Side-chain swaps in a nanobody against an R-type lectin

The target is the GM1b/asialo-GM1 oligosaccharide-binding R-type lectin from Brachidontinae.

Target sequence: MSSVTIGKCYIQNRENGGRAFYNLGRKDLGIFTGKMYDDQIWSFQKSDTPGYYTIGRESKFLQYNGEQVIMSDIEQDTTLWSLEEVPEDKGFYRLLNKVHKAYLDYNGGDLVANKHQTESEKWILFKAY

Starting nanobody, numbered sequentially along the chain: QLQLVESGGGLVQAGGSMRLSCAASGTTNIFYMGWHRQAPGKQRELVARIFFKNKYYDDSVKGRFTISRDNTKNTVYLQMNSLKVEDTAVYYCAAITPDAAPGAIILPPYWGQGTQVTVSS

The two are predicted to dock like this:
């Protein structure tokens, strides 16, 4: 039986090895390829909508509002993400925004979203301690 | 079941060199392998890791340590040169593979038993 693990995790990009982060003090959301810090640990939780998850940190939720990837104070449909396992890269997922049908991606140090499938949209989630 | 076995530790004089090995068994599909270390009374800290083609080194070991992987043996190595007393610790191998946790979205890291490295002055 397949299981879905809910917990705290790093979200690491296959392409550059960077990890998604949100730092509340700086109000800074992005991807970082250097040292592992606590602002890179996310709560990955099932939502009330079957097949959709929230990605949370500092009591805020990762959101794509149609223009920017940002943090939201509330859980809402734009803060819901589904996972598409990458067939050729077992264990990696594309993270698809429920409302906008765009995949979590990065550009430089920023998190972005893109409706086209790319190589930079492949993420591994692994357990944080 | 995935198992990680570290080897190559021991006693070495400061300025010397040592090579650690971490052999994985139970799967050949490992795309994250890293070395962590824990000195007495301290938290375990990341030293170096390989994630596909991306290598990372802690600032304290850059230029002295080299991480490498033998794809045919599913083994990762840590070549440690110019060793310092401050490098004394138990060194642990960590690995992440989807094969060891089929169907899991959040993959657990797997740890070896550790190997002691002692650098004497």
């Amino acid at each position: 039986m397949s299981s879905v693990t809910i917990g705290k995790c790093y979200i690491q990009n296959r392409e550059n090895g960077g990890r998604a982060f949100y730092n509340l003090g700086r109000k800074d959301l992005g991807i970082f390829t250097g040292k592992m810090y606590d602002d890179q640990i996310w709560s990955f939780q099932k939502s009330d909508t079957p097949g959709y998850y929230t990605i949370g940190r500092e009591s805020k939720f990762l959101q794509y509002n149609g223009e920017q990837v940002i943090m939201s104070d509330i859980e809402q449909d734009t803060t819901l993400w589904s996972l598409e396992e990458v067939p050729e890269d077992k264990g990696f997922y594309r993270l698809l925004n429920k409302v906008h049908k765009a995949y979590l991606d990065y550009n430089g140090g920023d998190l972005v979203a893109n409706k086209h499938q790319t190589e930079s949209e492949k993420w591994i989630l692994f357990k944080a301690y | 079941q995935l198992q990680l076995v570290e080897s190559g530790g021991g006693l070495v004089q400061a300025g010397g060199s040592m090579r650690l090995s971490c052999a994985a068994s139970g799967t050949t599909n490992i795309f994250y392998m890293g070395w962590h270390r824990q000195a007495p009374g301290k938290q375990r800290e990341l030293v170096a890791r390989i994630f596909f083609k991306n290598k990372y080194y802690d600032d304290s070991v850059k230029g002295r340590f080299t991480i490498s992987r033998d794809n045919t043996k599913n083994t990762v190595y840590l070549q440690m040169n110019s060793l310092k007393v401050e490098d004394t610790a138990v060194y642990y191998c960590a690995a992440i593979t989807p094969d060891a946790a089929p169907g899991a979205i959040i993959l657990p890291p797997y740890w070896g038993q550790g190997t002691q490295v002692t650098v004497s002055s």

All structures and outcomes here come from computation, and none was measured in an experiment.

Problem: In the binder's CDR3, Leu107 rests against target Ile124 and forms backbone hydrogen bonds with target Leu125 and Lys127. Does L107V improve predicted binding, or is it a liability?

Solution: It's a serious liability. Val107 keeps only the bond to Leu125, and binder Ile106 loses touch with target Phe44 and Leu125. The shorter, branched side chain probably seats this stretch of loop less well.

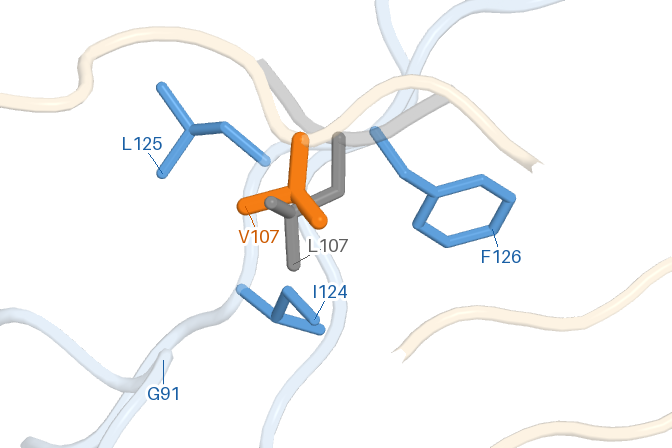
L107V near target Ile124 and Leu125, with the old side chain gray, the new one orange and target residues blue. Only one of the repeated predictions is pictured each time, with dashes for its possible hydrogen bonds; the text counts only contacts that most of the models share.

Problem: Phe31 in CDR1 touches target Phe92 and Ile124. Which label fits F31V: beneficial, detrimental, or neutral?

Solution: Beneficial, by prediction. Val31 touches only Phe92, so the contacts don't explain the gain. This design becomes the parent sequence, the one on which further swaps are made.

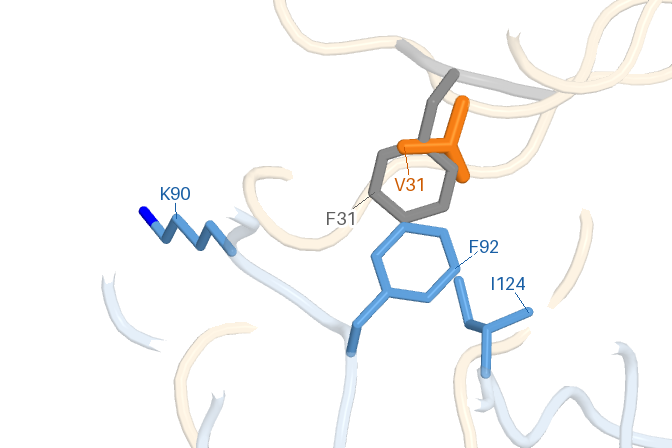
F31V with target Lys90, Phe92 and Ile124.

Problem: Asp99 in CDR3 forms a salt bridge with target Lys90. How does D99L stack up against the parent sequence on predicted binding?

Solution: Roughly level, and the swap is not kept. Leu99 makes no lasting contact, which suggests that the salt bridge adds little, as is common for charges exposed to water.

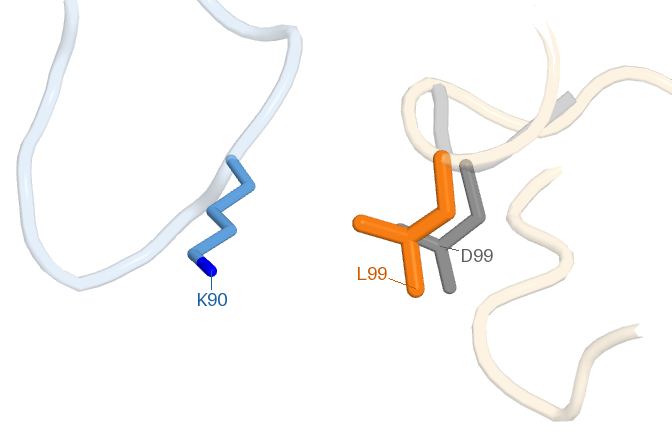
D99L with target Lys90.

Problem: Arg49 in CDR2 lies near the similarly charged target Arg19, while Pro98 in CDR3 meets target Lys90 and Gly91. If the binder carried R49N+P98D, would its modelled binding get stronger?

Solution: No, it would weaken sharply. The design cannot be placed reliably on the target, so there are no new contacts to interpret, and neither swap can be blamed alone.

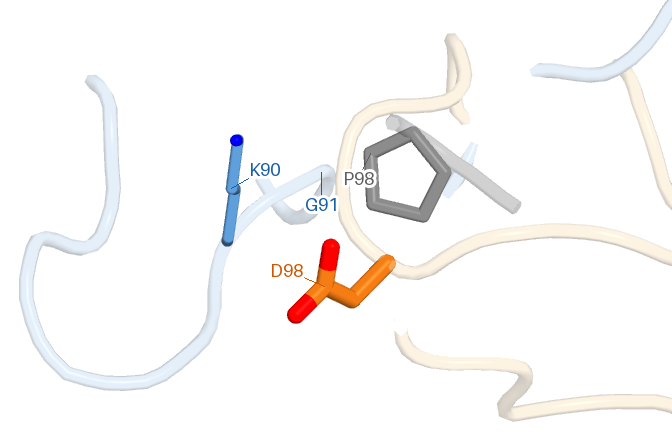
P98D, overlaid on the parent's pose, with target Lys90 and Gly91.

Problem: Tyr56 in CDR2 lies against target Gly34 and Lys35, hydrogen bonding to the latter's backbone, and binder Pro98 meets target Lys90 and Gly91. Does Y56D+P98H reduce the binder's predicted hold?

Solution: Yes, greatly. Asp56 forms a salt bridge with target Arg19 and His98 keeps proline's partners, but the tyrosine's contacts vanish, as does binder Asn54's hydrogen bond to target Glu15. Losing the ring may outweigh the new charge pair, though this design cannot separate the swaps.

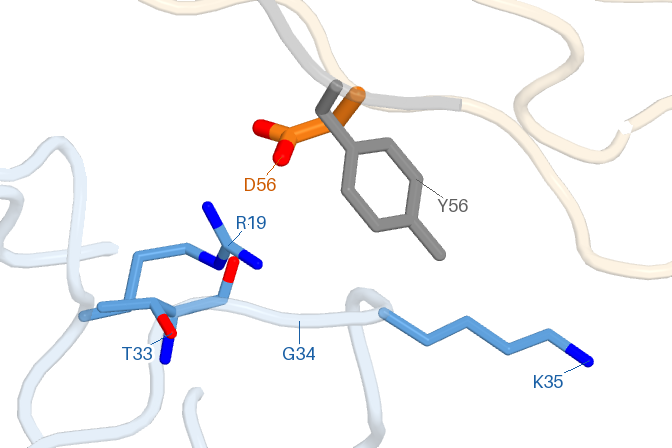
Y56D with target Arg19, Gly34 and Lys35.

Problem: Binder Leu107 still touches target Ile124 and pairs its backbone with target Leu125 and Lys127. Is L107P an upgrade?

Solution: No, a predicted downgrade. Pro107 only grazes target Phe126 and Lys127, and binder Ile106 leaves target Ile6, Gly7 and Cys9. Proline has no backbone NH to donate, which likely helps undo the pairing.

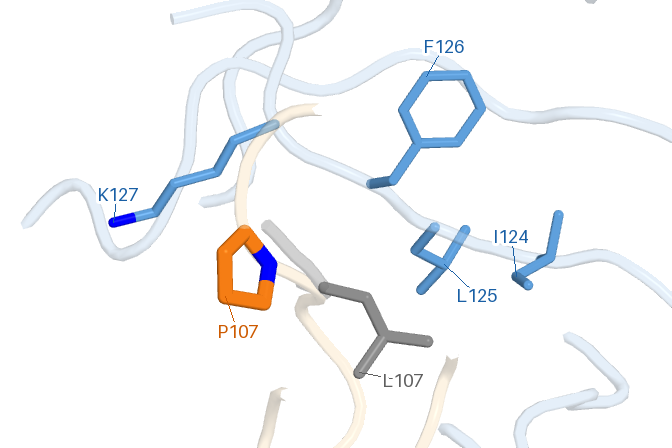
L107P with target Ile124 through Lys127.

Problem: Thr97 in CDR3 has no regular partner on the target. Does T97S improve computed binding, or is it a liability?

Solution: It improves computed binding and joins the parent sequence. Ser97 has no regular partner either, so contacts offer no explanation, though an effect on loop shape is possible.

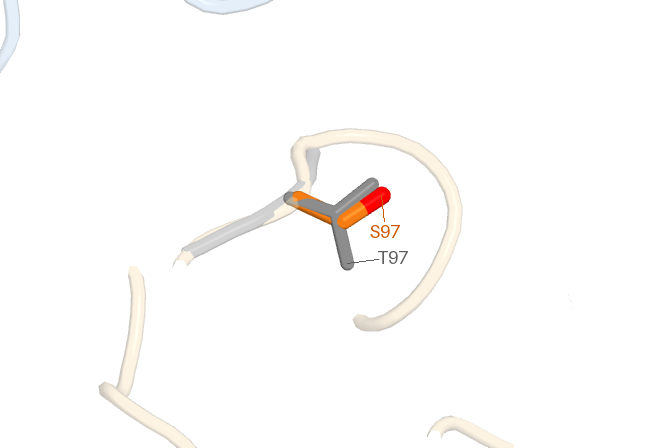
T97S, with no target residue near enough to draw.

Problem: Phe52 in CDR2 leans on target Arg14. Would you label F52L beneficial, detrimental, or neutral?

Solution: Neutral in the prediction, so Phe52 stays. Leu52 reaches target Arg14 and Phe92, while binder Val31 loses Phe92 and binder Arg49 loses a hydrogen bond to the backbone of target Gly17. An aromatic ring seems unnecessary here.

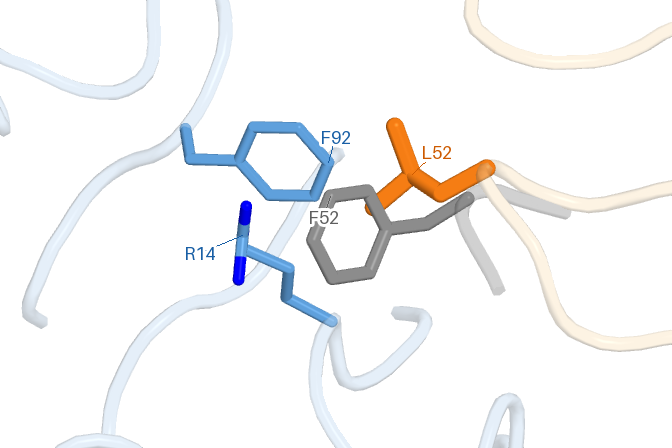
F52L with target Arg14 and Phe92.

Problem: Phe51 in CDR2 nestles among target Gln12, Asn13, Arg14, Gly17, Phe92 and Ile124. How does F51S compare with the parent sequence on predicted binding?

Solution: It falls behind. Ser51 merely brushes Gln12, and is probably too small and polar to cover the surface that the ring buries.

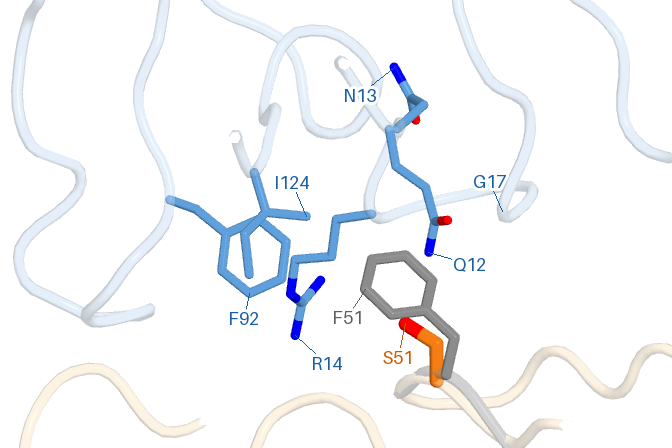
F51S with target Gln12, Arg14, Phe92 and Ile124.

Problem: Binder Phe52 sits against target Arg14. If the binder carried F52Q, would its expected binding get stronger?

Solution: No, it would stay about the same, and the parent sequence stands. Gln52 touches target Arg14 and Phe92, while binder Arg49 again loses its bond to target Gly17. The position apparently accepts polar as well as nonpolar side chains.

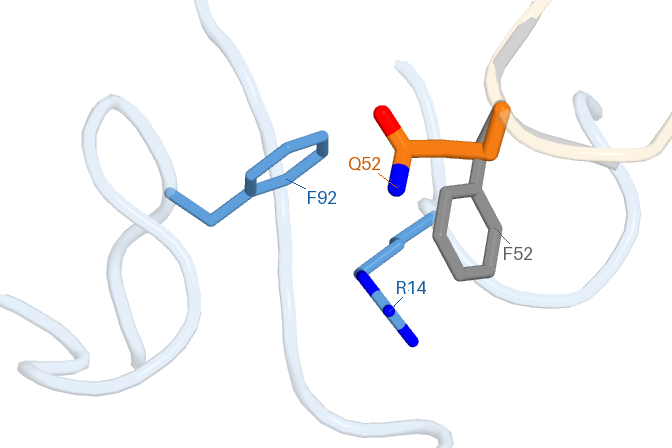
F52Q with target Arg14 and Phe92.

Problem: Asn54 in CDR2 hydrogen bonds to the backbone of target Glu15 and touches target Asn16. Does N54L loosen the binder's modelled hold?

Solution: No, the modelled hold is essentially unaffected, and Asn54 stays. Leu54 still meets Asn16, but the bond to Glu15 goes, along with binder Arg49's bond to target Gly17. Neither seems essential.

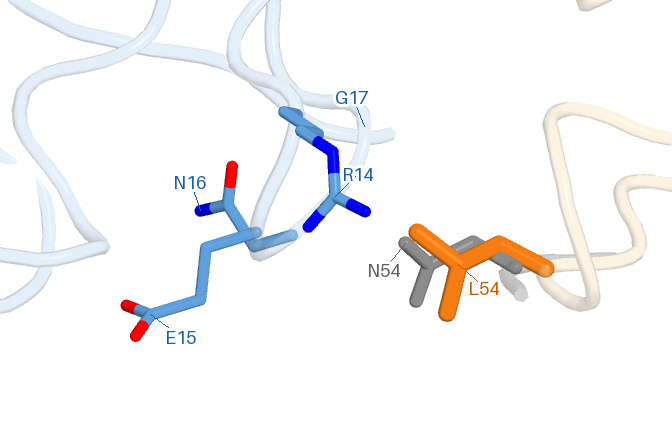
N54L with target Glu15, Asn16 and Gly17.

Problem: In the current parent sequence, Tyr56 lies against target Gly34. Is Y56K an upgrade?

Solution: No, a large predicted downgrade. Lys56 touches target Thr33 instead. Glycine leaves its backbone open to a flat ring, and a flexible, charged chain is probably a poor substitute. This fits the earlier design containing Y56D.

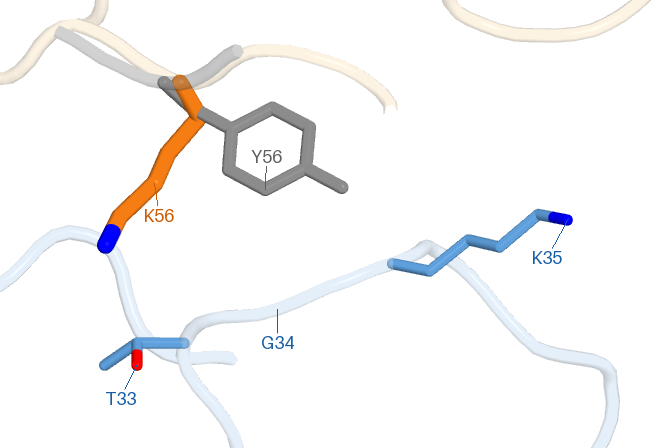
Y56K with target Thr33, Gly34 and Lys35.

Problem: Binder Phe51 covers target Gln12 through Arg14, Gly17, Phe92 and Ile124. Does F51K improve predicted binding, or is it a liability?

Solution: It's a major liability, and no trustworthy bound arrangement emerges. Lysine would put a positive charge on a partly nonpolar patch beside Arg14. Taken with F51S, this suggests that the site needs hydrophobic bulk.

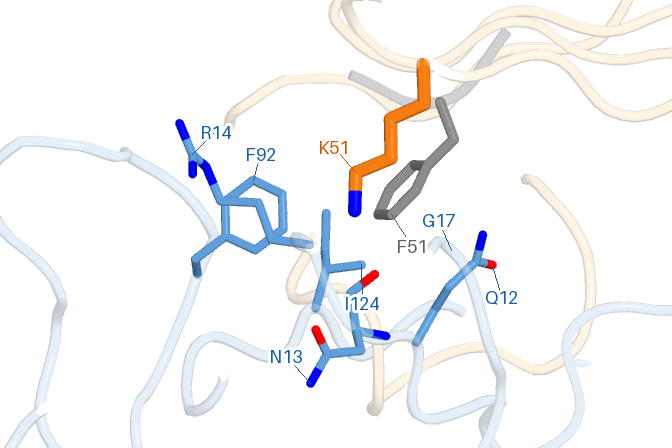
F51K, overlaid on the parent's pose, with target Gln12, Arg14, Phe92 and Ile124.

Problem: Asp58 in CDR2 makes only glancing contact with target Lys35. Is D58Y beneficial, detrimental, or neutral?

Solution: Detrimental, as computed. Binder Tyr58 and Tyr56 settle against Lys35, and binder Pro109 reaches target Tyr129. These added contacts don't explain the decline, but removing a negative charge near the lysine may matter.

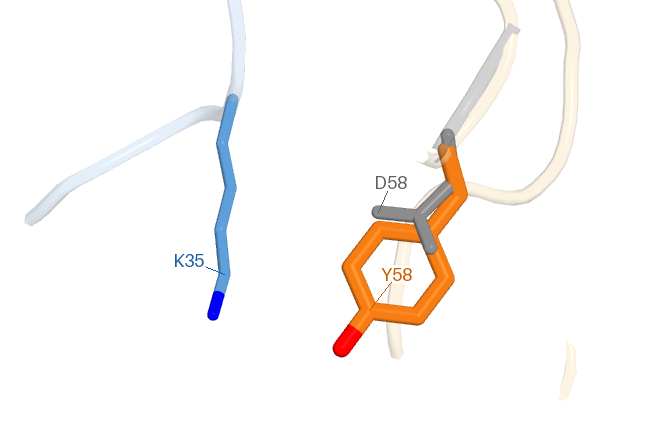
D58Y with target Lys35.

Problem: With Ser97 now in the binder, Leu107 retains its contact with target Ile124 and its backbone bonds to target Leu125 and Lys127. How does L107P stack up against this parent sequence on predicted binding?

Solution: Far behind it. Pro107 again just skims target Phe126 and Lys127, and binder Ile106 slips off target Ile6 and Gly7. Lost backbone pairing remains the likely cause.

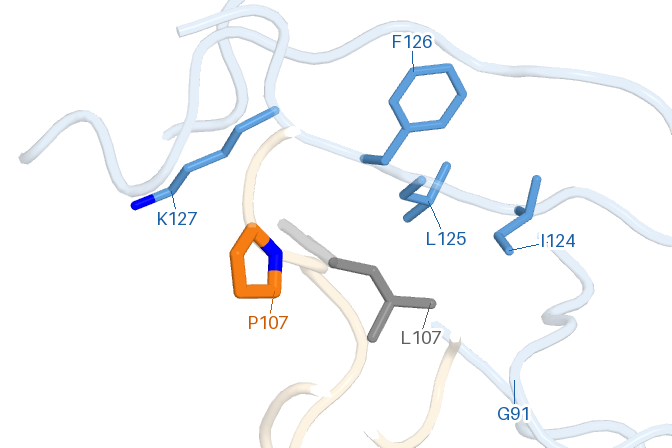
L107P with target Gly91 and Ile124 through Lys127.

Problem: Ile106 in CDR3 tucks among target Ile6, Gly7, Cys9, Phe44, Phe126 and Lys127. Would I106R make modelled binding stronger?

Solution: No, it would weaken greatly. Arg106 touches target Ile124 and Phe126 and makes backbone hydrogen bonds with target Leu125 and Lys127, the usual partners of binder Leu107. The loop plausibly shifts to keep the charge out of a largely hydrophobic pocket.

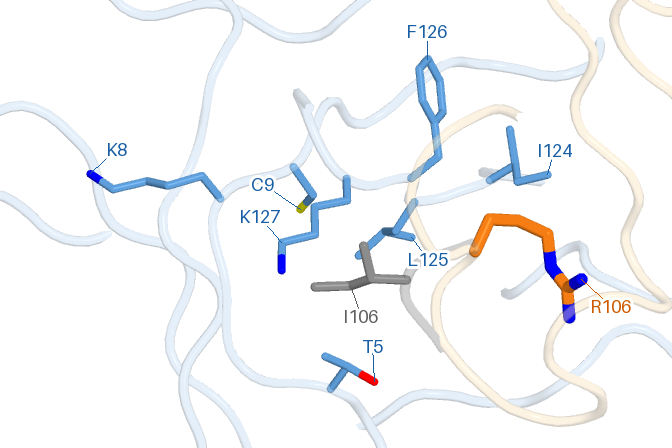
I106R with target Cys9 and Ile124 through Lys127.

Problem: Binder Phe52 leans on target Arg14, and Pro109 in CDR3 lightly brushes target Phe126 and Lys127. Does F52V+P109M reduce the binder's predicted hold?

Solution: No, the predicted hold becomes firmer, and both swaps enter the parent sequence. Val52 touches target Arg14 and Phe92, and Met109 rests on Phe126, although binder Arg49 loses its bond to target Gly17. Better nonpolar packing may be responsible, but neither swap is tested alone.

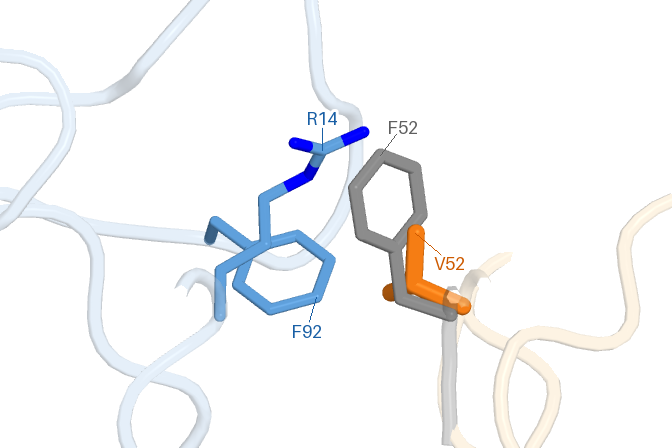
F52V with target Arg14 and Phe92.

Problem: In CDR3, Asp99 forms a salt bridge with target Lys90, and Ile105 touches target Phe44 and Leu83. Is D99Y+I105M an upgrade?

Solution: No, more of a sidegrade by prediction, and it is not kept. Tyr99 lies against Lys90, while Met105 keeps isoleucine's partners and adds target Tyr53 and Tyr93. The swaps may each matter little, or their effects may cancel.

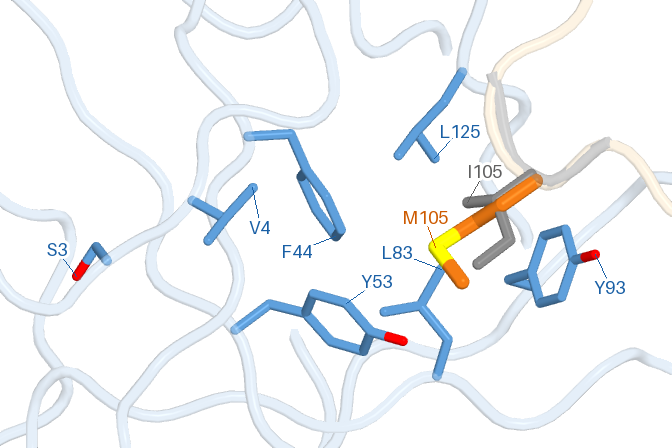
I105M with target Phe44, Tyr53, Leu83 and Tyr93.

The best design overall carries F31V+F52V+T97S+P109M. It is predicted to bind far better than the starting nanobody, and its interface is modelled with confidence.

Final sequence: QLQLVESGGGLVQAGGSMRLSCAASGTTNIVYMGWHRQAPGKQRELVARIFVKNKYYDDSVKGRFTISRDNTKNTVYLQMNSLKVEDTAVYYCAAISPDAAPGAIILPMYWGQGTQVTVSS

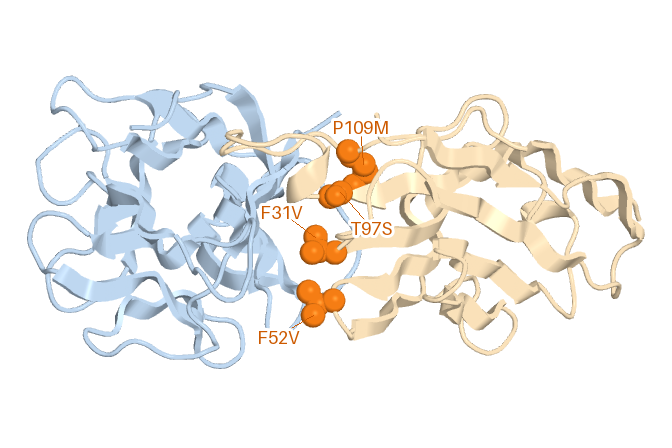
The final complex, with the target pale blue, the binder pale orange and the side chains from F31V+F52V+T97S+P109M as orange spheres.

The predictions favor a binder anchored by both CDR3 and CDR2. In CDR3, hydrophobic Ile106 fills the pocket around target Cys9 and Phe44, while Leu107 rests on target Ile124 and pairs its backbone with the target strand at Leu125 and Lys127. In CDR2, aromatic rings appear to matter at Phe51, over the patch by target Arg14 and Phe92, and at Tyr56, against target Gly34.

Around these anchors, the predictions favor binder Val31, Ser97 and the combination of Val52 with Met109. They also favor keeping Asp58, which forms a salt bridge with target Lys35 in the final model. Binder positions 52, 54 and 99 look tolerant, while Arg49 and Pro98 change only in paired swaps, so their separate roles remain uncertain.

The swaps to avoid, by prediction, are those that put charge at binder positions 51, 56 or 106, a small polar residue at 51, tyrosine at 58, or proline or valine at 107. An added contact or salt bridge does not by itself signal a better design, especially when it costs an anchor.